Side-chain replacements in a minibinder against an actinomycete zinc-finger protein

The binder covered a largely nonpolar surface on a zinc-finger domain-containing protein from Actinomycetes. This surface ran from a charged N-terminal loop, along one face of a helix, to an exposed tryptophan and a neighbouring alanine-bearing patch. All structures and binding effects described here were predicted by computation, and none was measured.

Target sequence: MTKREPLSPEAVERLIAATEPWLSCDDCFEQIDAAIDKVVDSTGSMSEELRVHLSACAVCCEEARSLAALVAEEHGLSPAEAVARLDAALRIR

Starting binder, 90 residues: SEVLRELERMADESIRLALEVMEENGMEEEVRRIRAEVDGMSLKEKAELVMELFKEVLEIQKKLPKMPKAVEKAIKAGREFLKALLPYLQ

Modelled complex:
């Protein structure tokens, strides 16, 4: 059992920074539709926060893949092509 | 004041969620000891506990292949409390 670290602005800032960039599943849900449309039609990039979240959260990632497949036709793509564009966007670090 | 009461509610929520993560990850005896102590803590003591538990949750997360919802909730609550607390430390 270690003694607790004293409270200081520097210690608090360090702990907050250790979790950045942060995006919750709820935040992800609010923005995923627009982000997927832009990625599938190559008119925009995915924010760093969203990319990091989808790389770490299997549930949200599977929802994003399903959404990409769903919107593929209106972008002139097969479901597989749309999902491939999402997968490529997630590999950019 | 109302600010201090809100900070204490946020600390209590952060502590509760972090302890649930720890309990689900095999730290049941440590969780039991902390739960017995928390009712007597001042806000300052709770804030120091939040920092300790936040570090523990992050260590648990590093061992997992994906972030469980329980871990996400604990990190979110800890972040919210720490951000709200920060202006009062400067």
């Amino acid at each position: 059992m270690t003694k607790r670290e004293p409270l200081s602005p520097e210690a608090v800032e360090r702990l907050i920074a250790a979790t950045e960039p942060w995006l919750s599943c709820d935040d992800c849900f609010e923005q995923i539709d627009a982000a997927i449309d832009k990625v599938v039609d190559s008119t925009g990039s995915m924010s760093e926060e969203l990319r990091v979240h989808l790389s770490a959260c299997a549930v949200c990632c599977e929802e994003a893949r399903s959404l990409a497949a769903l919107v593929a036709e209106e972008h002139g793509l097969s479901p597989a092509e749309a999902v491939a564009r999402l997968d490529a966007a997630l590999r950019i670090r | 004041s109302e600010v201090l009461r809100e900070l204490e509610r946020m600390a209590d929520e952060s502590i509760r969620l972090a302890l649930e993560v720890m309990e689900e990850n095999g730290m049941e005896e440590e969780v039991r000891r902390i739960r017995a102590e928390v009712d007597g803590m001042s806000l300052k003591e709770k804030a120091e506990l939040v920092m300790e538990l936040f570090k523990e949750v992050l260590e648990i997360q590093k061992k997992l292949p994906k972030m469980p919802k329980a871990v996400e909730k604990a990190i979110k609550a800890g972040r919210e409390f720490l951000k709200a607390l920060l202006p009062y430390l400067q």

In the starting model, binder helices 3 and 4 lay against target L7, V12, L15, I16, T19 and W22. Salt bridges to target R4 and E5 bordered one end of the site, and the loop between those helices reached target S55 to A58 at the other. Each variant was built on and compared with the template, meaning the best design so far. Replacements always refer to the binder.

Variant 1. F54A removed an aromatic ring in helix 3 that rested on target L15 and T19. The variant ranked far lower, and the template was kept. No reliable bound arrangement emerged, so new contacts could not be assessed. The ring probably helped seat this version of the binder on the target helix, filling space that a methyl group could not.

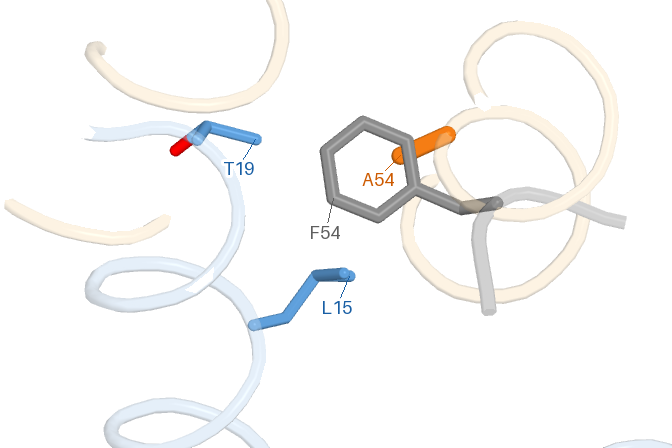
F54A beside target L15 and T19, with the old side chain in gray, the new one in orange and target residues in blue. Only one of the repeated predictions is pictured each time, with dashes for its possible hydrogen bonds; some don't hold up in repeat predictions, and the text doesn't count them.

Variant 2. M27Y replaced a loop methionine that had no persistent contact with the target. Predicted affinity was essentially unchanged, and the replacement was not adopted. The tyrosine also stayed clear of the target, which presumably left its ring and hydroxyl nothing to contribute.

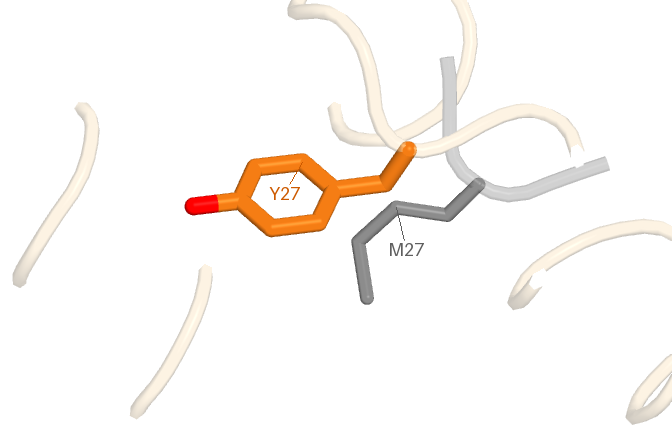
M27Y, with no target residue near enough to be drawn.

Variant 3. L89I altered a leucine near the binder's C-terminus that lay against target L7, P9 and V12. The variant ranked level with the template, which stayed in place. Isoleucine kept the same partners, as suited a nonpolar side chain of equal size. Binder E48 gained contact with target P6 and a hydrogen bond to the backbone of target L7, without evident benefit.

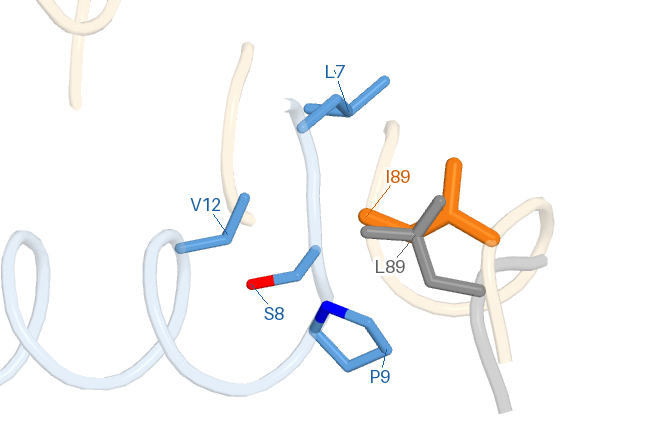
L89I with target L7, S8, P9 and V12.

Variant 4. L89T put a smaller, polar residue at the same position, where leucine met target L7, P9 and V12. The modelled interface neither improved nor deteriorated, and leucine was retained. Threonine reached only target P9. Together with the isoleucine result, this suggested that close packing at this edge of the site mattered little.

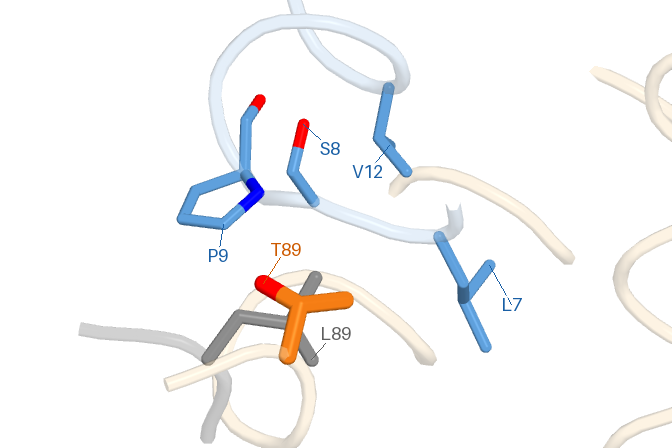
L89T with target L7, S8, P9 and V12.

Variant 5. L85Q introduced an amide in helix 4, in place of a leucine that only grazed target L7. The prediction put the two designs about even, so the template stood. Glutamine made similarly marginal contact, while binder K66 lost its packing against target A56. Position 85 was probably too peripheral for its polarity to matter.

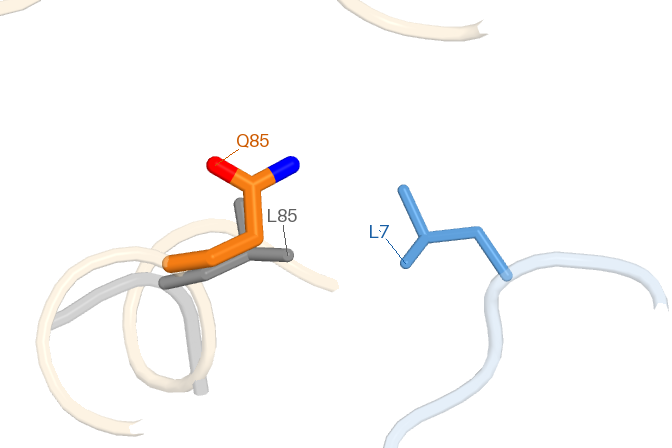
L85Q next to target L7.

Variant 6. L86A shortened a helix 4 leucine that sat against target P9, V12 and E13. The ranking hardly moved, and the template was unchanged. Alanine only brushed target V12. Like position 89, this residue met the start of the target helix, where the binder apparently could spare some nonpolar contact.

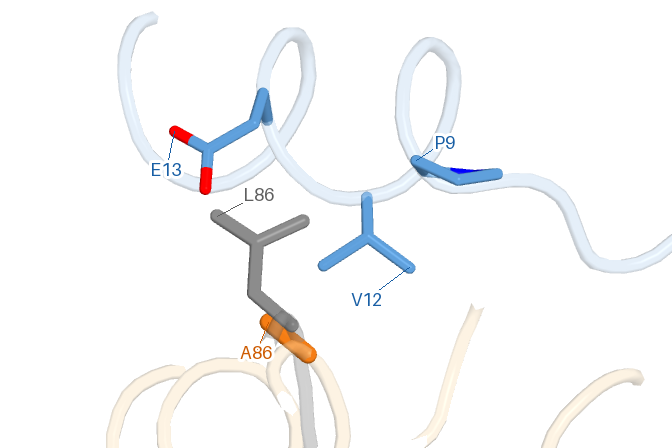
L86A with target P9, V12 and E13.

Variant 7. Q61R placed a longer, positively charged side chain late in helix 3, where glutamine had made no lasting target contact. Predicted affinity was higher, and this variant became the template. Arginine made only slight contact with target A56, and binder K66 no longer lay against target A58. The extra reach, or the added positive charge near an acidic target, may have helped, but the contacts alone did not explain the gain.

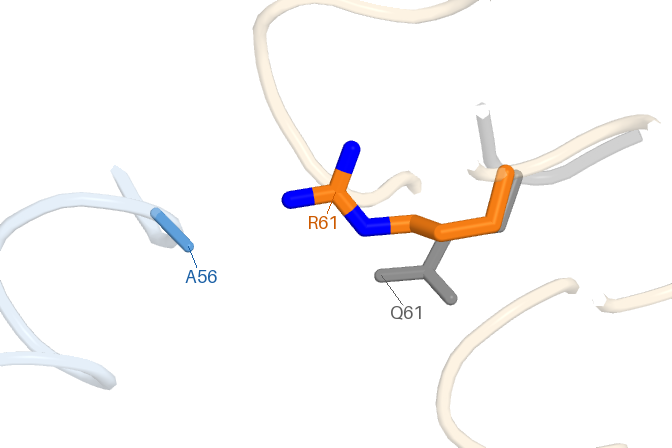
Q61R near target A56.

Variant 8. F54Y added a hydroxyl to the ring that lay on target L15 and T19. The variant came out behind in the prediction and was dropped. Tyrosine kept both partners and hydrogen-bonded to target T19, but binder R79 lost its packing on that threonine. Elsewhere, binder L85 packed against target L7, and binder E48 bonded to its backbone. The hydroxyl may have crowded the area around target T19 or been costly to strip of water, outweighing the new bonds.

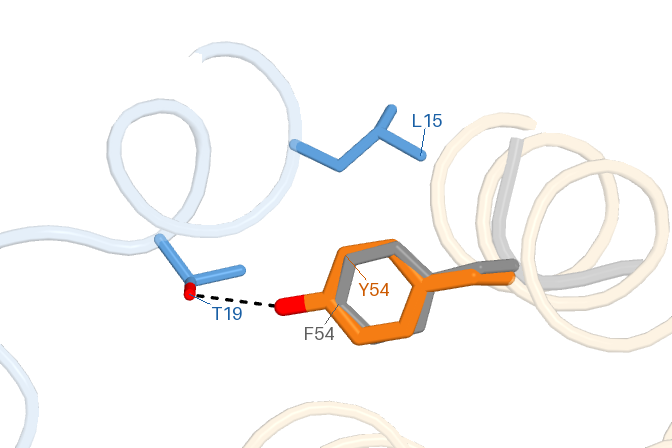
F54Y with target L15 and T19.

Variant 9. E37V+K76Q removed two charges. In the template, E37 in helix 2 made only glancing contact with target R4, while K76 in helix 4 formed a salt bridge with target D26. The modelled interface improved, and both replacements were carried forward. V37 had no stable target contact, and Q76 hydrogen-bonded to target W22. A bond to the indole may have been worth more than an exposed salt bridge, but neither replacement was tested alone, so the credit could not be divided.

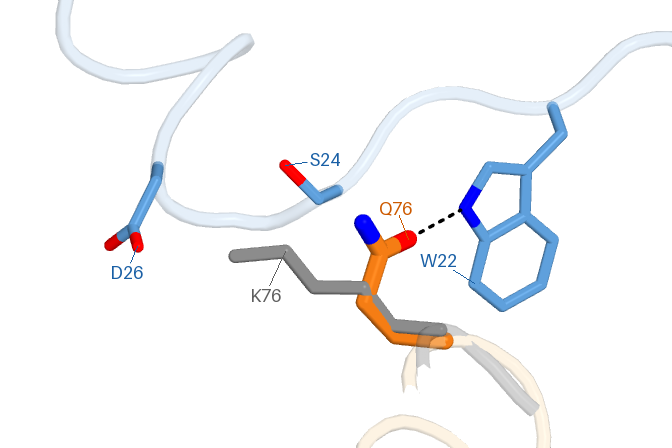
K76Q with target W22, S24 and D26.

Variant 10. M51K+E72S changed both interface helices. M51 had lain against target E5, L7, A11 and L15, and E72 had packed on target W22 and C25 and hydrogen-bonded to the latter's backbone. Predicted affinity stayed about the same, and the pair was not kept. K51 still touched target L7 and bonded to the backbone of target E5, whereas S72 only skimmed target W22, C25 and H53. Binder Q76 gained contact with target S24, while binder A47, E48 and L82 lost packing on target L7, R4 and L15, respectively. The new contacts may have offset the losses, although the separate effects remained unknown.

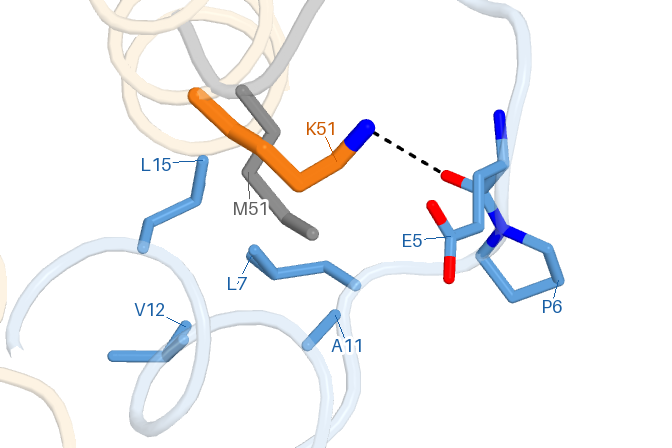
M51K with target E5, P6, L7, A11, V12 and L15.

Variant 11. L43F enlarged a helix 3 residue that had no regular contact with the target. The variant ranked alongside the template and did not displace it. Phenylalanine did not engage the target either, so its extra nonpolar surface probably went unused.

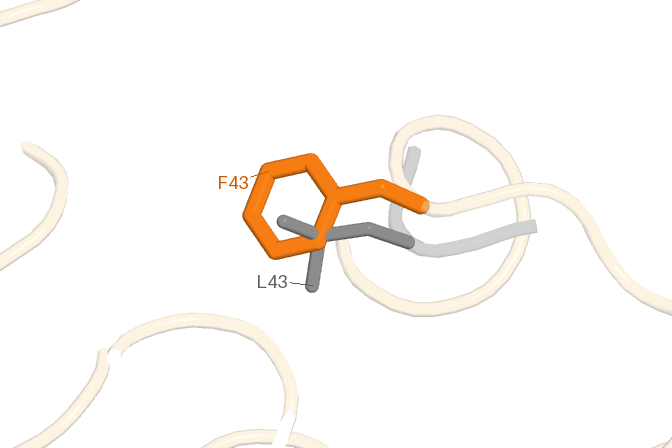
L43F, with no target residue within drawing range.

Variant 12. F54A again removed the ring from target L15 and T19, now in a template carrying E37V+Q61R+K76Q. This time the prediction showed no clear difference, and phenylalanine was retained. Alanine still touched target L15 but not T19. Binder E48 lost packing on target R4 and L7, and binder M51 on target E5. The contrast with variant 1 suggested that the intervening replacements had made the binder less dependent on the ring, though the contacts did not show how.

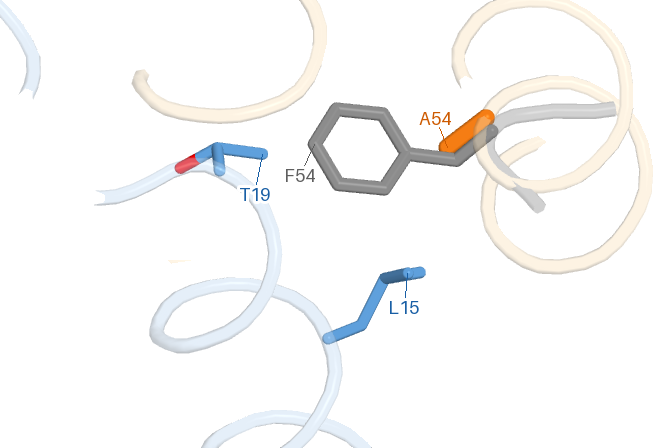
F54A in the later template, with target L15 and T19.

Variant 13. R79N shortened a helix 4 arginine that hydrogen-bonded to target T19 and lay across both T19 and W22. The modelled interface deteriorated sharply, so arginine stayed. Asparagine preserved a hydrogen bond to target T19 but packed on neither residue. Binder K66 and M67 lost their backbone-directed bonds to target S55 and A56, and K66 also lost its packing on the alanine. New contacts from binder R61, M67 and K83 to target A56, C25 and E20, respectively, did not compensate. Arginine's long, flat side chain, and perhaps its charge, therefore seemed to supply something that a hydrogen bond alone could not.

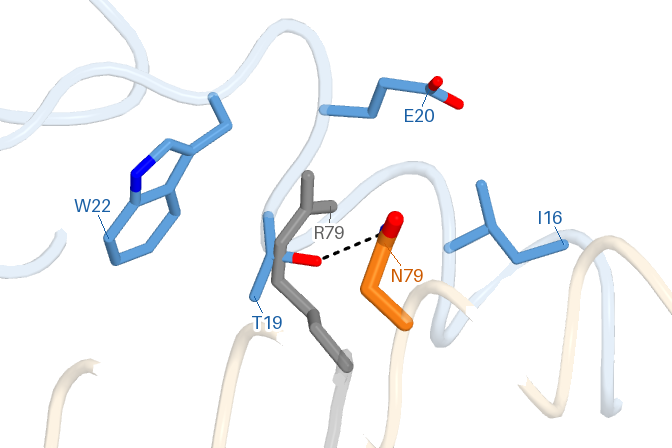
R79N with target I16, T19, E20 and W22.

Variant 14. L64P placed a proline in the loop between helices 3 and 4, where leucine had made no sustained target contact. The variant came out ahead in the prediction and became the template. P64 rested on target A58 and binder R61 on target A56, while binder E48 gained contact with target P6 and a bond to the backbone of target L7. Binder K66 lost its contacts with target S55 and A56, and binder M67 left target W22. Proline restricts the backbone, and it may have held the loop in a shape better suited to this patch.

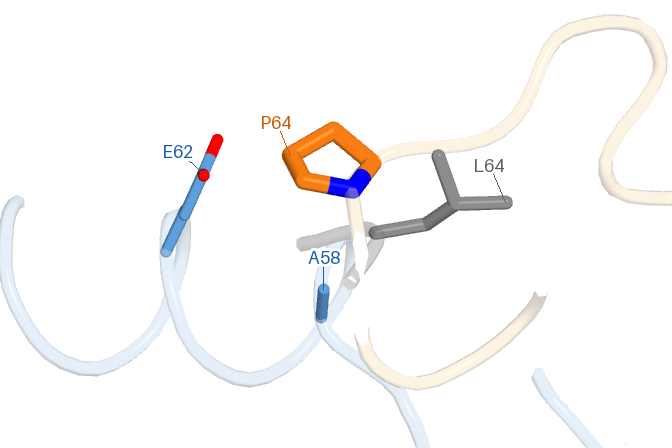
L64P with target A58 and E62, showing the old binder superimposed on the new pose.

Variant 15. L58Q+M67N exchanged two nonpolar residues for amides. L58 in helix 3 had rested on target T19, whereas M67 in the loop no longer touched the target consistently. Predicted affinity was comparable to that of the template, which was kept. Q58 made only faint contact with target T19, N67 made nothing persistent, and binder R61 gained a hydrogen bond to target H53. Either the leucine contact was minor or the new bond made up for it.

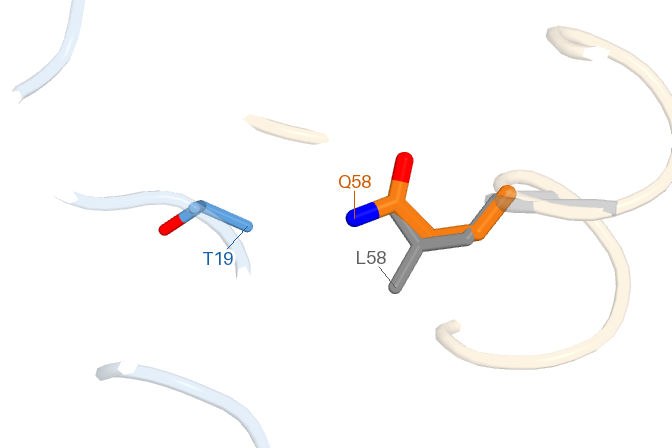
L58Q next to target T19.

Variant 16. L58Q+K73E combined the same replacement of the leucine on target T19 with a charge reversal in helix 4, at a lysine with no stable target contact. The variant ranked neither higher nor lower, and the template remained. Q58 again just grazed target T19, and E73 found no steady partner. The two results together suggested that position 58 tolerated a polar residue, although L58Q was never tested alone.

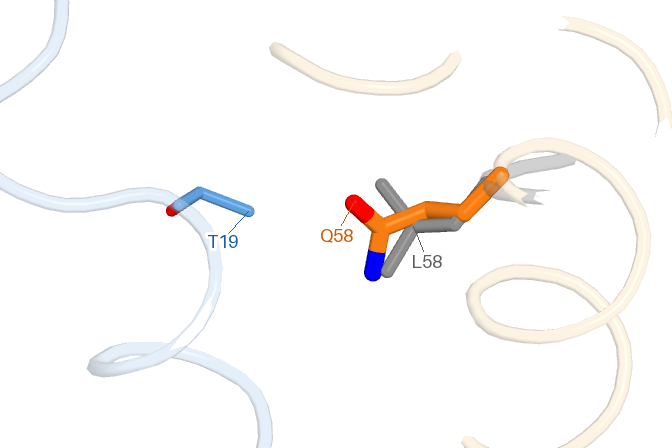
L58Q, from the variant that also carried K73E, next to target T19.

The best design overall was variant 14, which carried E37V+Q61R+L64P+K76Q. It ranked far higher than the starting binder, and its interface was predicted with confidence.

Final binder: SEVLRELERMADESIRLALEVMEENGMEEEVRRIRAVVDGMSLKEKAELVMELFKEVLEIRKKPPKMPKAVEKAIQAGREFLKALLPYLQ

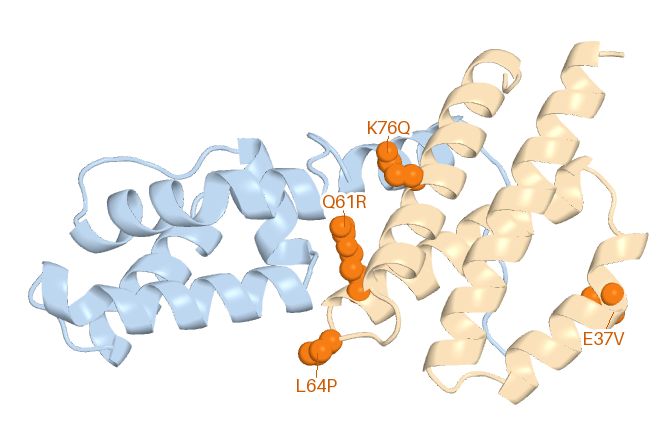
The final complex, with the target in pale blue, the binder in pale orange and side chains that differ from the start as orange spheres.

The predictions favored a binder that covered target T19 and W22 closely. The strongest evidence was at binder position 79, where arginine packed on both residues, hydrogen-bonded to the threonine and, in the final model, formed a salt bridge with target E20. Phenylalanine suited position 54, over target L15 and T19, although the need for its ring depended on the template. Arginine at 61 and proline at 64 were favored opposite target A56 to A58. Glutamine at 76, beside target W22, was favored as a pair with valine at 37.

The final interface also included nonpolar contacts from binder A47, I75 and L82, and salt bridges from binder E52, K55, K69 and K83 to target R4, E5, D26 and E20, respectively, but none of these positions was varied. Positions 85, 86 and 89 accepted smaller or more polar residues, as did 51, 58 and 72 within paired replacements. Larger side chains at 27 and 43, away from the target, brought no predicted gain. The predictions argued against a short amide at 79, a hydroxyl on the ring at 54, and removal of that ring from the otherwise unchanged starting binder. Around target T19, they appeared to favor preserving packing over relying on a hydrogen bond.